The target is a bacterial VapC family toxin from a type II toxin-antitoxin system.

Target sequence: MKILLDTHLLIWAKTLPARLPQAAREAIVDELAAPYFSTVSIWEASIKFGLGRDDSSLVEPRRLRSVLLESGFEELDLSARHALAVSDLPLHHGDPFDRMLITQAKLEAMLFLTADKELAEYGDPVRLVG

Starting nanobody, numbered sequentially like the target: QVQLVESGGGLVQAGGSLRLSCAASGRTRSIYRLGWFRQAPGKERDIVAAIFVSDGTTYYADSVKGRFTISRDNAKNTVYLQMNSLKPEDTAVYYCNAKERSFGEPGGVSSWGQGTQVTVSS

The predicted pose of the binder on its target:
Amino acid sequence: MKILLDTHLLIWAKTLPARLPQAAREAIVDELAAPYFSTVSIWEASIKFGLGRDDSSLVEPRRLRSVLLESGFEELDLSARHALAVSDLPLHHGDPFDRMLITQAKLEAMLFLTADKELAEYGDPVRLVG
Amino acid sequence: QVQLVESGGGLVQAGGSLRLSCAASGRTRSIYRLGWFRQAPGKERDIVAAIFVSDGTTYYADSVKGRFTISRDNAKNTVYLQMNSLKPEDTAVYYCNAKERSFGEPGGVSSWGQGTQVTVSS
Repeated sequence: MKILLDTHLLIWAKTLPARLPQAAREAIVDELAAPYFSTVSIWEASIKFGLGRDDSSLVEPRRLRSVLLESGFEELDLSARHALAVSDLPLHHGDPFDRMLITQAKLEAMLFLTADKELAEYGDPVRLVG
Repeated sequence: QVQLVESGGGLVQAGGSLRLSCAASGRTRSIYRLGWFRQAPGKERDIVAAIFVSDGTTYYADSVKGRFTISRDNAKNTVYLQMNSLKPEDTAVYYCNAKERSFGEPGGVSSWGQGTQVTVSS
């Protein structure tokens, strides 16, 4: 099962593992799981690290990417196909990073894990874990 | 190829302790995660605990949190499971697992030990 984690879950997994919901922890260590992170999440982390807000400032983005790769996560690049398809996503939620991640998960046949209950309105492939 | 050898299983009374060991050998440099799974009779194999090699982060199943501790010997590719306050429901075959990075294999590939029986009597 290919799983794509939202940006906060990725940061928590490697900086504040006690904050990571149990269902997300189970999904990451599942025998059959292939965990991914998107370059969209690296971009989001880079912006938020510079602003110094919230949990996104806990880890420098280059370090976050390195640790995720060393932990067996696969990197998902952002393509023009992904970027164009985001216009097809319903307007339930305004955050452009989350909208792009959900679009990527749909196009790449991935389960999208998030602790943000507002994103549950999208249904498949969004899985609420928090 | 990675070979895993478990030891330390046995029969113990409820409330007792056991320490499982797993030695990894062979081409071990691609291992990114070591862990323990268990399979009780008639059940699916379930995760018990895991440790990530690069940063030492750990995972525990809710059913064992606070009672079991996973650890790794940094000088060796050996992983341990300290099991305290054992309960009859901990009775299972315990398997060591190593996950390796592998080109073209999302999520990598698993290697498994033969398993070691843990039996907890009431």

All structures and binding effects described here are computed, and none has been measured.

The first trial makes the substitution R101Y in the nanobody's CDR3, where the arginine hydrogen bonds to the backbone of target L69. The variant is predicted to bind much more weakly, and the parent sequence, meaning the best design so far, is kept. No reliable binding pose emerges. Tyrosine probably cannot reproduce the reach and flexibility with which arginine finds a backbone carbonyl.

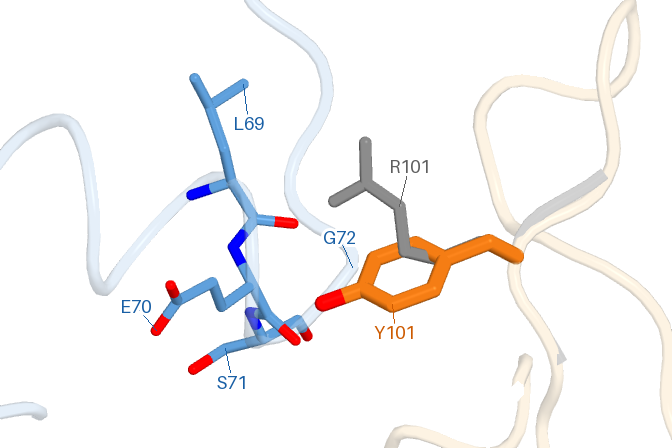
R101Y overlaid on the parent's pose near L69, E70, S71 and G72, with the old side chain gray, the new one orange and target residues blue. The close-ups each come from a single predicted structure, whose polar contacts are dashed; some don't hold up in repeat predictions, and the text doesn't count them.

In CDR2, D55R replaces an aspartate that forms a salt bridge with target K14. Predicted binding falls sharply, so D55 stays. The complex cannot be modelled with confidence, but charge offers a likely explanation: an attractive pair becomes two positive side chains facing each other.

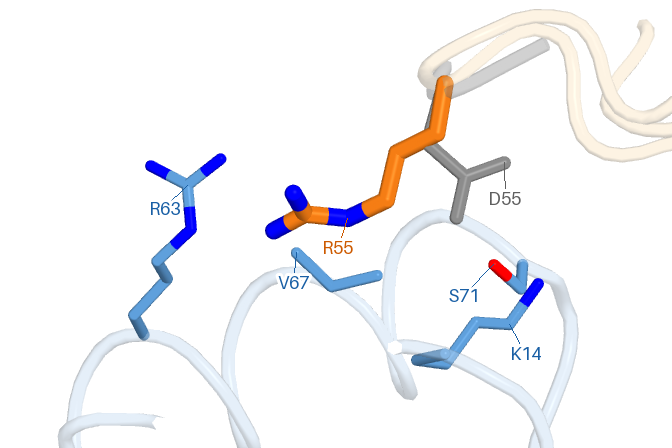
D55R overlaid on the parent's pose near target K14, R63, V67 and S71.

Y32F removes the hydroxyl from a CDR1 ring that rests against target S71 and G72. This variant is predicted to bind more tightly and becomes the parent sequence. The phenylalanine keeps both contacts, and binder P106 now lies against target E74. The ring seems to be the useful part here, and dropping a hydroxyl with no evident partner may lower the cost of shielding it from water.

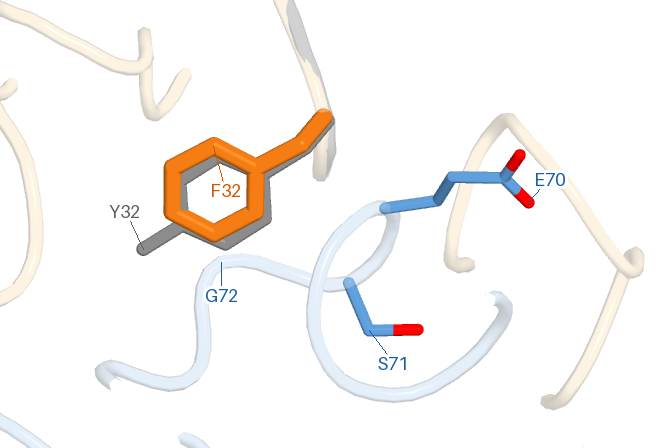
Y32F beside target E70, S71 and G72.

The next trial, F52P, changes a CDR2 phenylalanine that contacts target V29 and S71. Much weaker binding is predicted, and the substitution is dropped. With no dependable pose, the cause can only be inferred. Proline offers far less nonpolar surface to the valine, and its restricted backbone may also distort the loop.

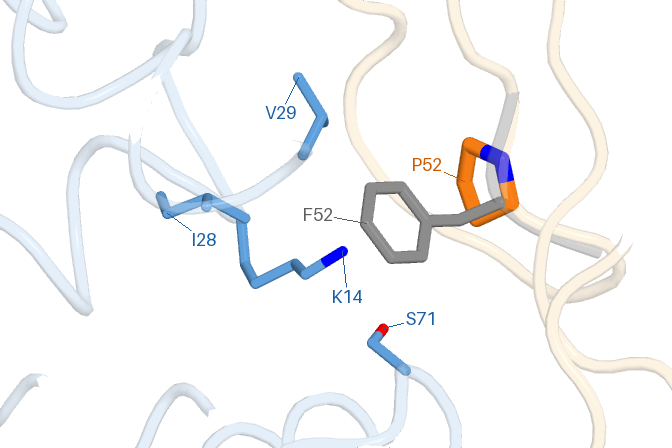
F52P overlaid on the parent's pose near target K14, I28, V29 and S71.

F52E, Y59V and P106S are then tried together. In the parent sequence, F52 touches target V29 and S71, Y59 in CDR2 lies against R25 and V29, and P106 in CDR3 meets E74. The combination is predicted to bind far more weakly and is discarded. Its placement on the target is uncertain. Losing two aromatic rings around V29 is a plausible cause, though no single substitution can be blamed.

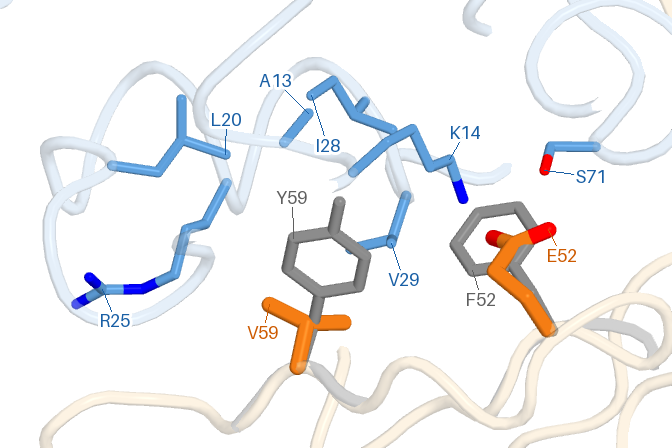
Y59V and F52E overlaid on the parent's pose, with target residues including R25, I28, V29 and S71.

S110K puts a long, positive side chain in place of a CDR3 serine that only grazes target E31. Although the charges look complementary, the variant is predicted to bind much more weakly, and serine is retained. There is no trustworthy pose to explain this. Lysine may be too large for the space, or may crowd binder K99, which already reaches E31.

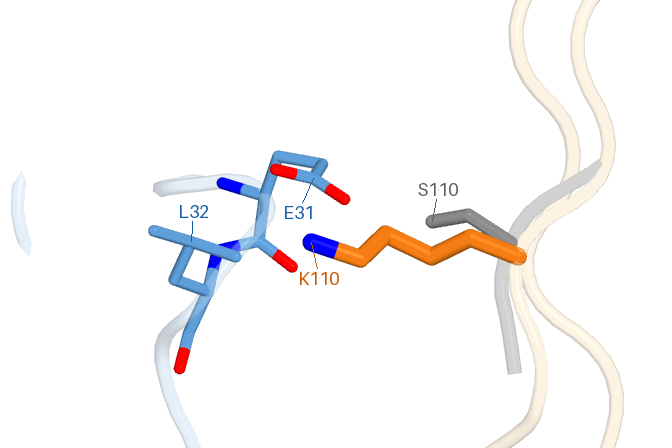
S110K overlaid on the parent's pose near target E31 and L32.

Also in CDR3, G107D adds an acidic side chain where glycine lightly brushes target A33, A34, P35 and E74. The prediction is a large loss of binding, leaving the parent sequence unchanged. No convincing pose is found. Glycine may let the loop lie close to this strand, whereas aspartate brings bulk and a negative charge to a largely nonpolar patch next to E74.

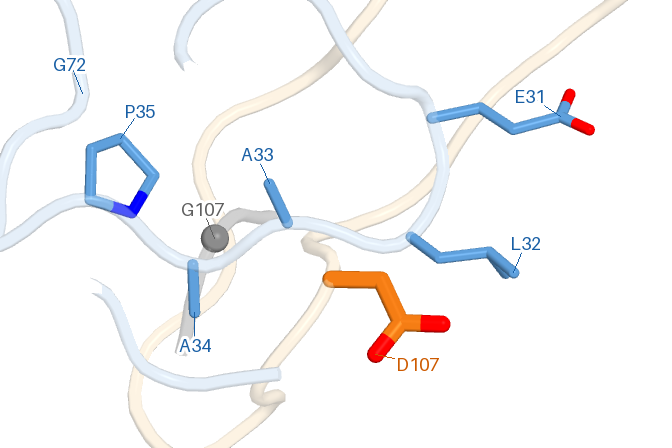
G107D with target E31, L32, A33, A34, P35 and G72.

S54G strips the side chain from a CDR2 serine that sits against target E70. Predicted binding is about the same, and the substitution is not carried forward. Glycine makes only faint contact with E70, while neighboring binder D55 gains a contact with target V67. These changes may offset each other, and the serine hydroxyl appears dispensable.

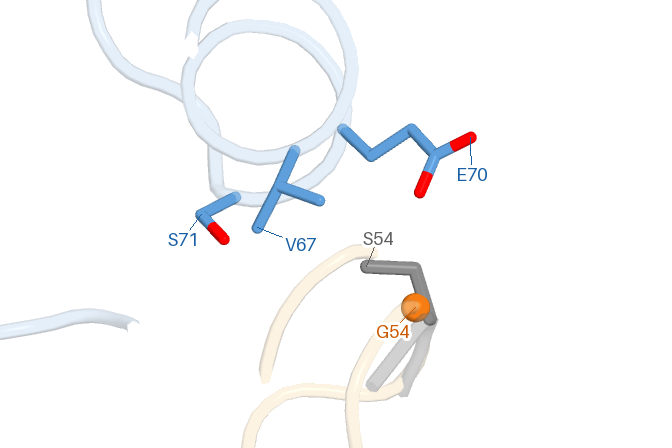
S54G beside target V67, E70 and S71.

R33H alters a CDR1 arginine that both lies against target V29 and hydrogen bonds to its backbone. The variant is predicted to bind far more weakly and is set aside. The model gives no reliable pose. Histidine is shorter and mostly uncharged, so it probably lacks both the reach and the attraction that arginine offers near the target's acidic D30 and E31.

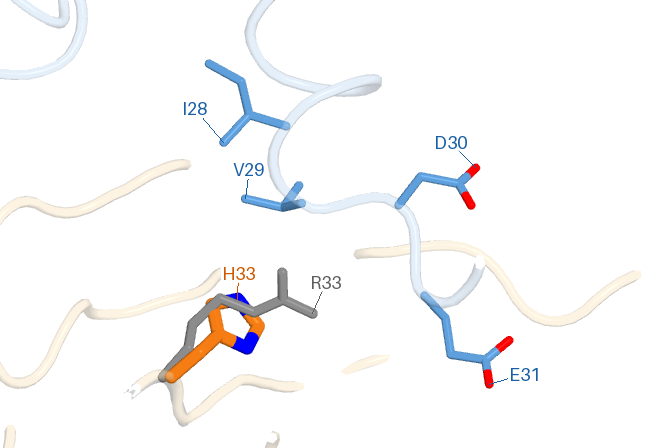
R33H overlaid on the parent's pose near target I28, V29, D30 and E31.

At the same position, R33D exchanges the arginine contacting target V29 for a short acid. Predicted binding again drops steeply, and R33 remains. This complex is also too uncertain to read, but aspartate cannot donate a side-chain hydrogen bond and is likely repelled by target D30 and E31. Both results suggest a need for a long, positive side chain.

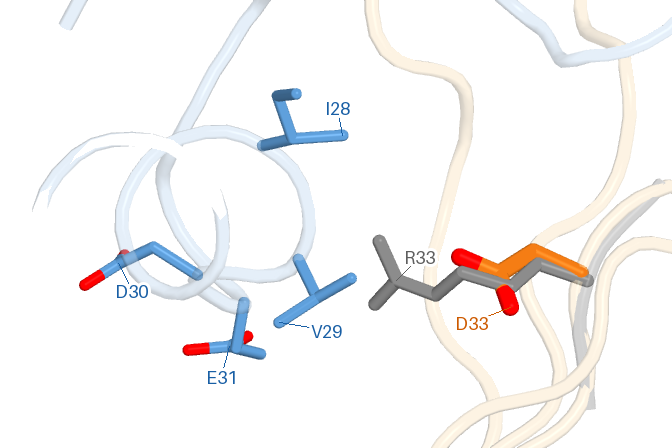
R33D overlaid on the parent's pose near target I28, V29, D30 and E31.

F103P changes a CDR3 residue that has no consistent contact with the target. Tighter binding is predicted, and the variant takes over as the parent sequence. The proline makes no lasting contact either, so the contacts do not explain the gain. One possibility is that it stiffens CDR3 in a shape suited to binding.

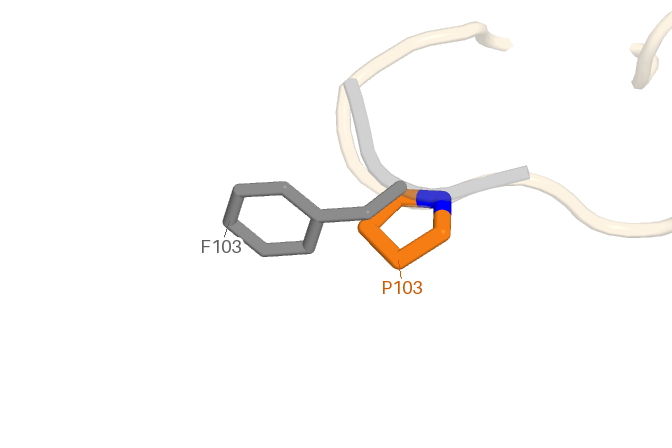
F103P, with no target residue close enough to be drawn.

The following trial combines S54A and T57L in CDR2 with K99R in CDR3. Beforehand, S54 rests on target E70, T57 skims A13 and K14, and K99 lies against E31 and hydrogen bonds to its backbone. This variant is predicted to bind more tightly, and all three substitutions enter the parent sequence.

A54 keeps the E70 contact, L57 extends its light touch to target P17 and R25, and R99 holds the backbone hydrogen bond while adding a salt bridge with E31. Elsewhere, binder F52 gains target I28, and D55 settles against K14 and V67. Binder K65 no longer sits near the like charge of target R25, although R33 loses its hydrogen bond to V29 and D62 loses a contact with Q22. The new salt bridge and broader CDR2 packing may both help, but the trial cannot separate their contributions.

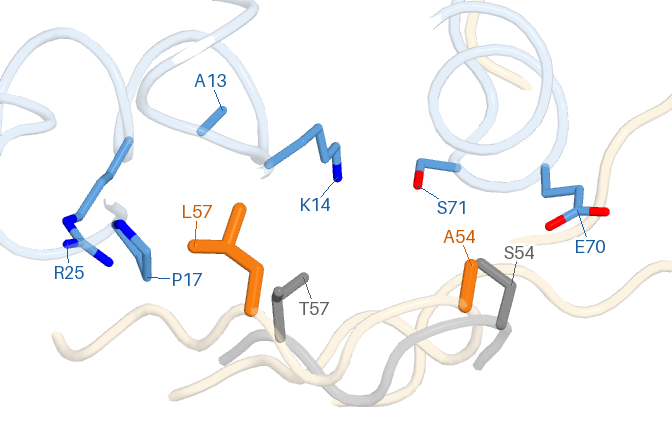
T57L and S54A with target A13, K14, P17, R25, E70 and S71.

G107E returns to the CDR3 glycine that skirts target A33, A34, P35 and E74. The variant is predicted to bind more weakly, so glycine stays. Glutamate presses against A33 and A34, binder P106 gains A34, and R33 recovers its bond to the V29 backbone, but S110 loses a hydrogen bond to target E31. As with aspartate, placing an acid on this nonpolar patch probably costs more than the added contact returns.

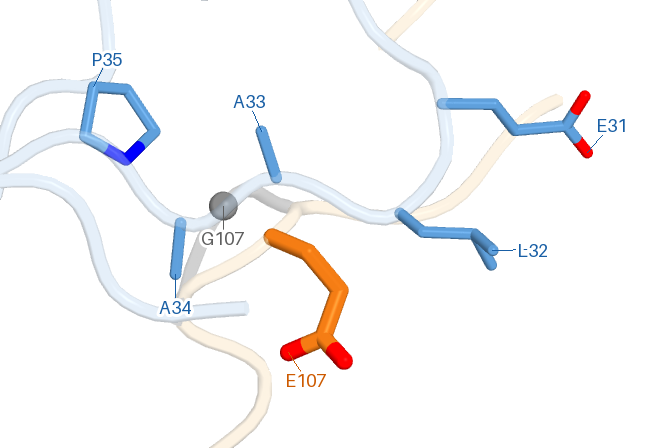
G107E beside target E31, L32, A33, A34 and P35.

A50F enlarges a CDR2 alanine that just reaches target V29. Weaker binding is predicted, and the parent sequence stands. The new ring does meet V29, and binder I47, L57 and Y59 gain contacts with target E26, K14 and the A13 backbone, respectively. However, binder F52 loses I28 and V29, and D55 no longer nestles against K14. The extra bulk seems to displace a ring that already fitted well.

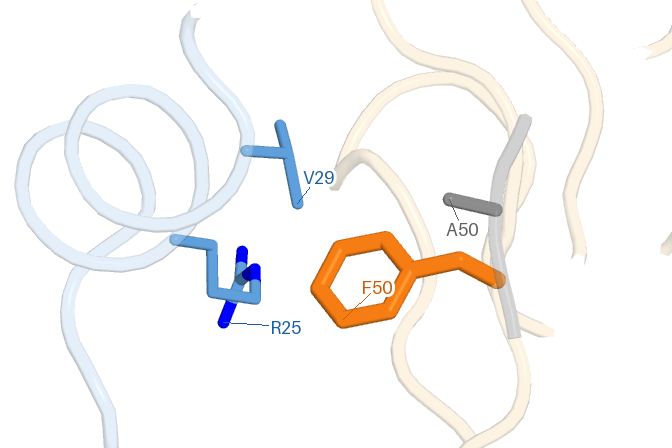
A50F beside target R25 and V29.

R33F, A50L and L57W are introduced as a set. R33 in the parent sequence touches target V29 and forms a salt bridge with E31, A50 is marginally in contact with V29, and L57 brushes A13, K14, P17 and R25. The set is predicted to bind much more weakly and is not kept.

F33 makes no sustained contact, while L50 meets target V29 and W57 lies against P17, L20 and R25. Binder F52 loses I28, D55 loses its close fit against K14, and the T58 backbone loses a hydrogen bond to R25. Removing the arginine and crowding position 50 would both fit earlier results, but the tryptophan's own effect is unknown.

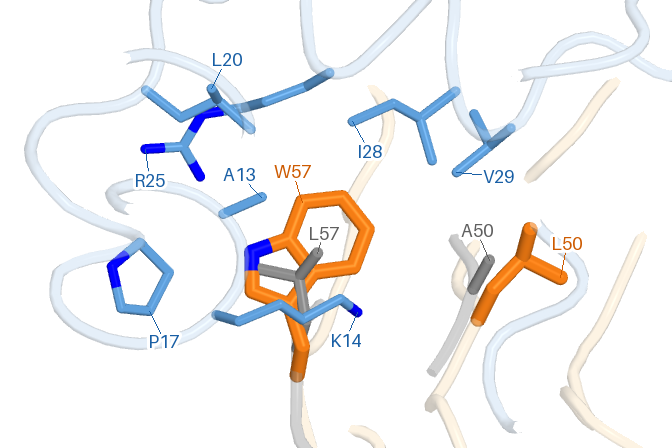
L57W and A50L with target residues including P17, L20, R25 and V29.

P106Y swaps the CDR3 proline lying against target E74 for a larger aromatic residue. Predicted binding weakens, and proline is retained. Tyrosine still touches E74 and binder W112 gains target E31, but A54 loses E70. The contacts give no clear cause, though the proline may help hold the loop's shape.

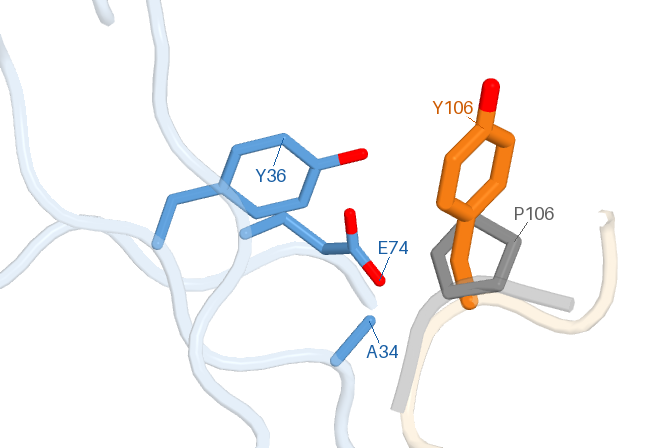
P106Y near target A34, Y36 and E74.

F32E replaces the CDR1 ring covering target S71 and G72 with an acid. This variant is predicted to bind far more weakly and is discarded. Glutamate keeps S71 but loses G72. Binder R33 gains hydrogen bonds to the backbone of target I28 and V29, and A50 closes on V29, yet F52 loses I28 and D55 loses packing against K14 and V67. A flat, uncharged ring probably suits this spot better than a negative charge near target E70.

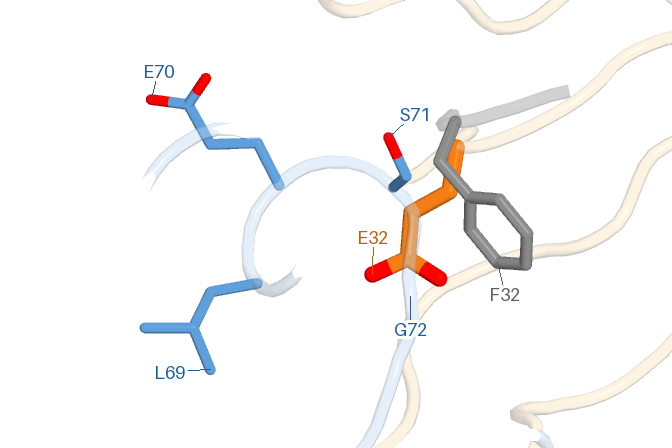
F32E beside target L69, E70, S71 and G72.

The best design overall carries Y32F, S54A, T57L, K99R and F103P. It is predicted to bind much more tightly than the starting nanobody, and its interface is modelled with confidence.

Final sequence: QVQLVESGGGLVQAGGSLRLSCAASGRTRSIFRLGWFRQAPGKERDIVAAIFVADGLTYYADSVKGRFTISRDNAKNTVYLQMNSLKPEDTAVYYCNARERSPGEPGGVSSWGQGTQVTVSS

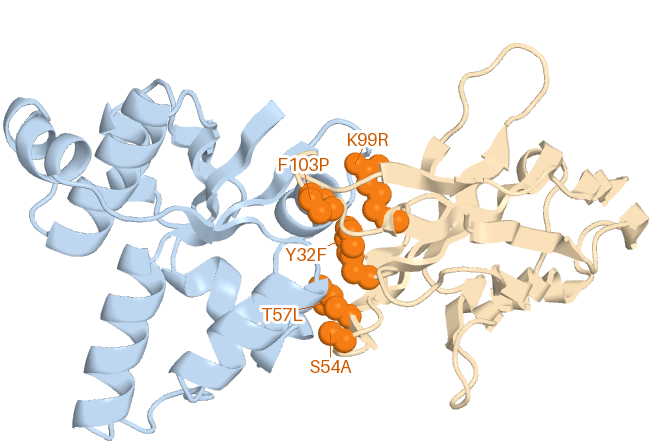
The whole final complex, with the target pale blue, the binder pale orange and side chains that differ from the start as orange spheres.

Against this target, the predictions favor a closely fitted nonpolar center with well-matched polar groups around it. Target V29 is surrounded by binder R33, I47, F52 and Y59, with the F52 ring also reaching I28 and S71. Phenylalanine is favored at binder position 32, over target S71 and G72.

Target E31 is best served by the arginines at binder positions 33 and 99, supported by F37 and a hydrogen bond from the small S110. Target K14 calls for an acid at binder position 55, and the backbone around L69 and E70 for an arginine at 101. Binder T58, Y60, D62 and K65 add hydrogen bonds to target R25 and Q22, though those positions were not varied.

The predictions also favor small residues at binder positions 50 and 54, glycine at 107, and prolines at 103 and 106. They argue against acids at 32, 33 and 107, a positive charge at 55, lysine at 110, and removal of the ring at 52. Added bulk deserves particular caution at 50, where a new contact can come at the expense of an established one.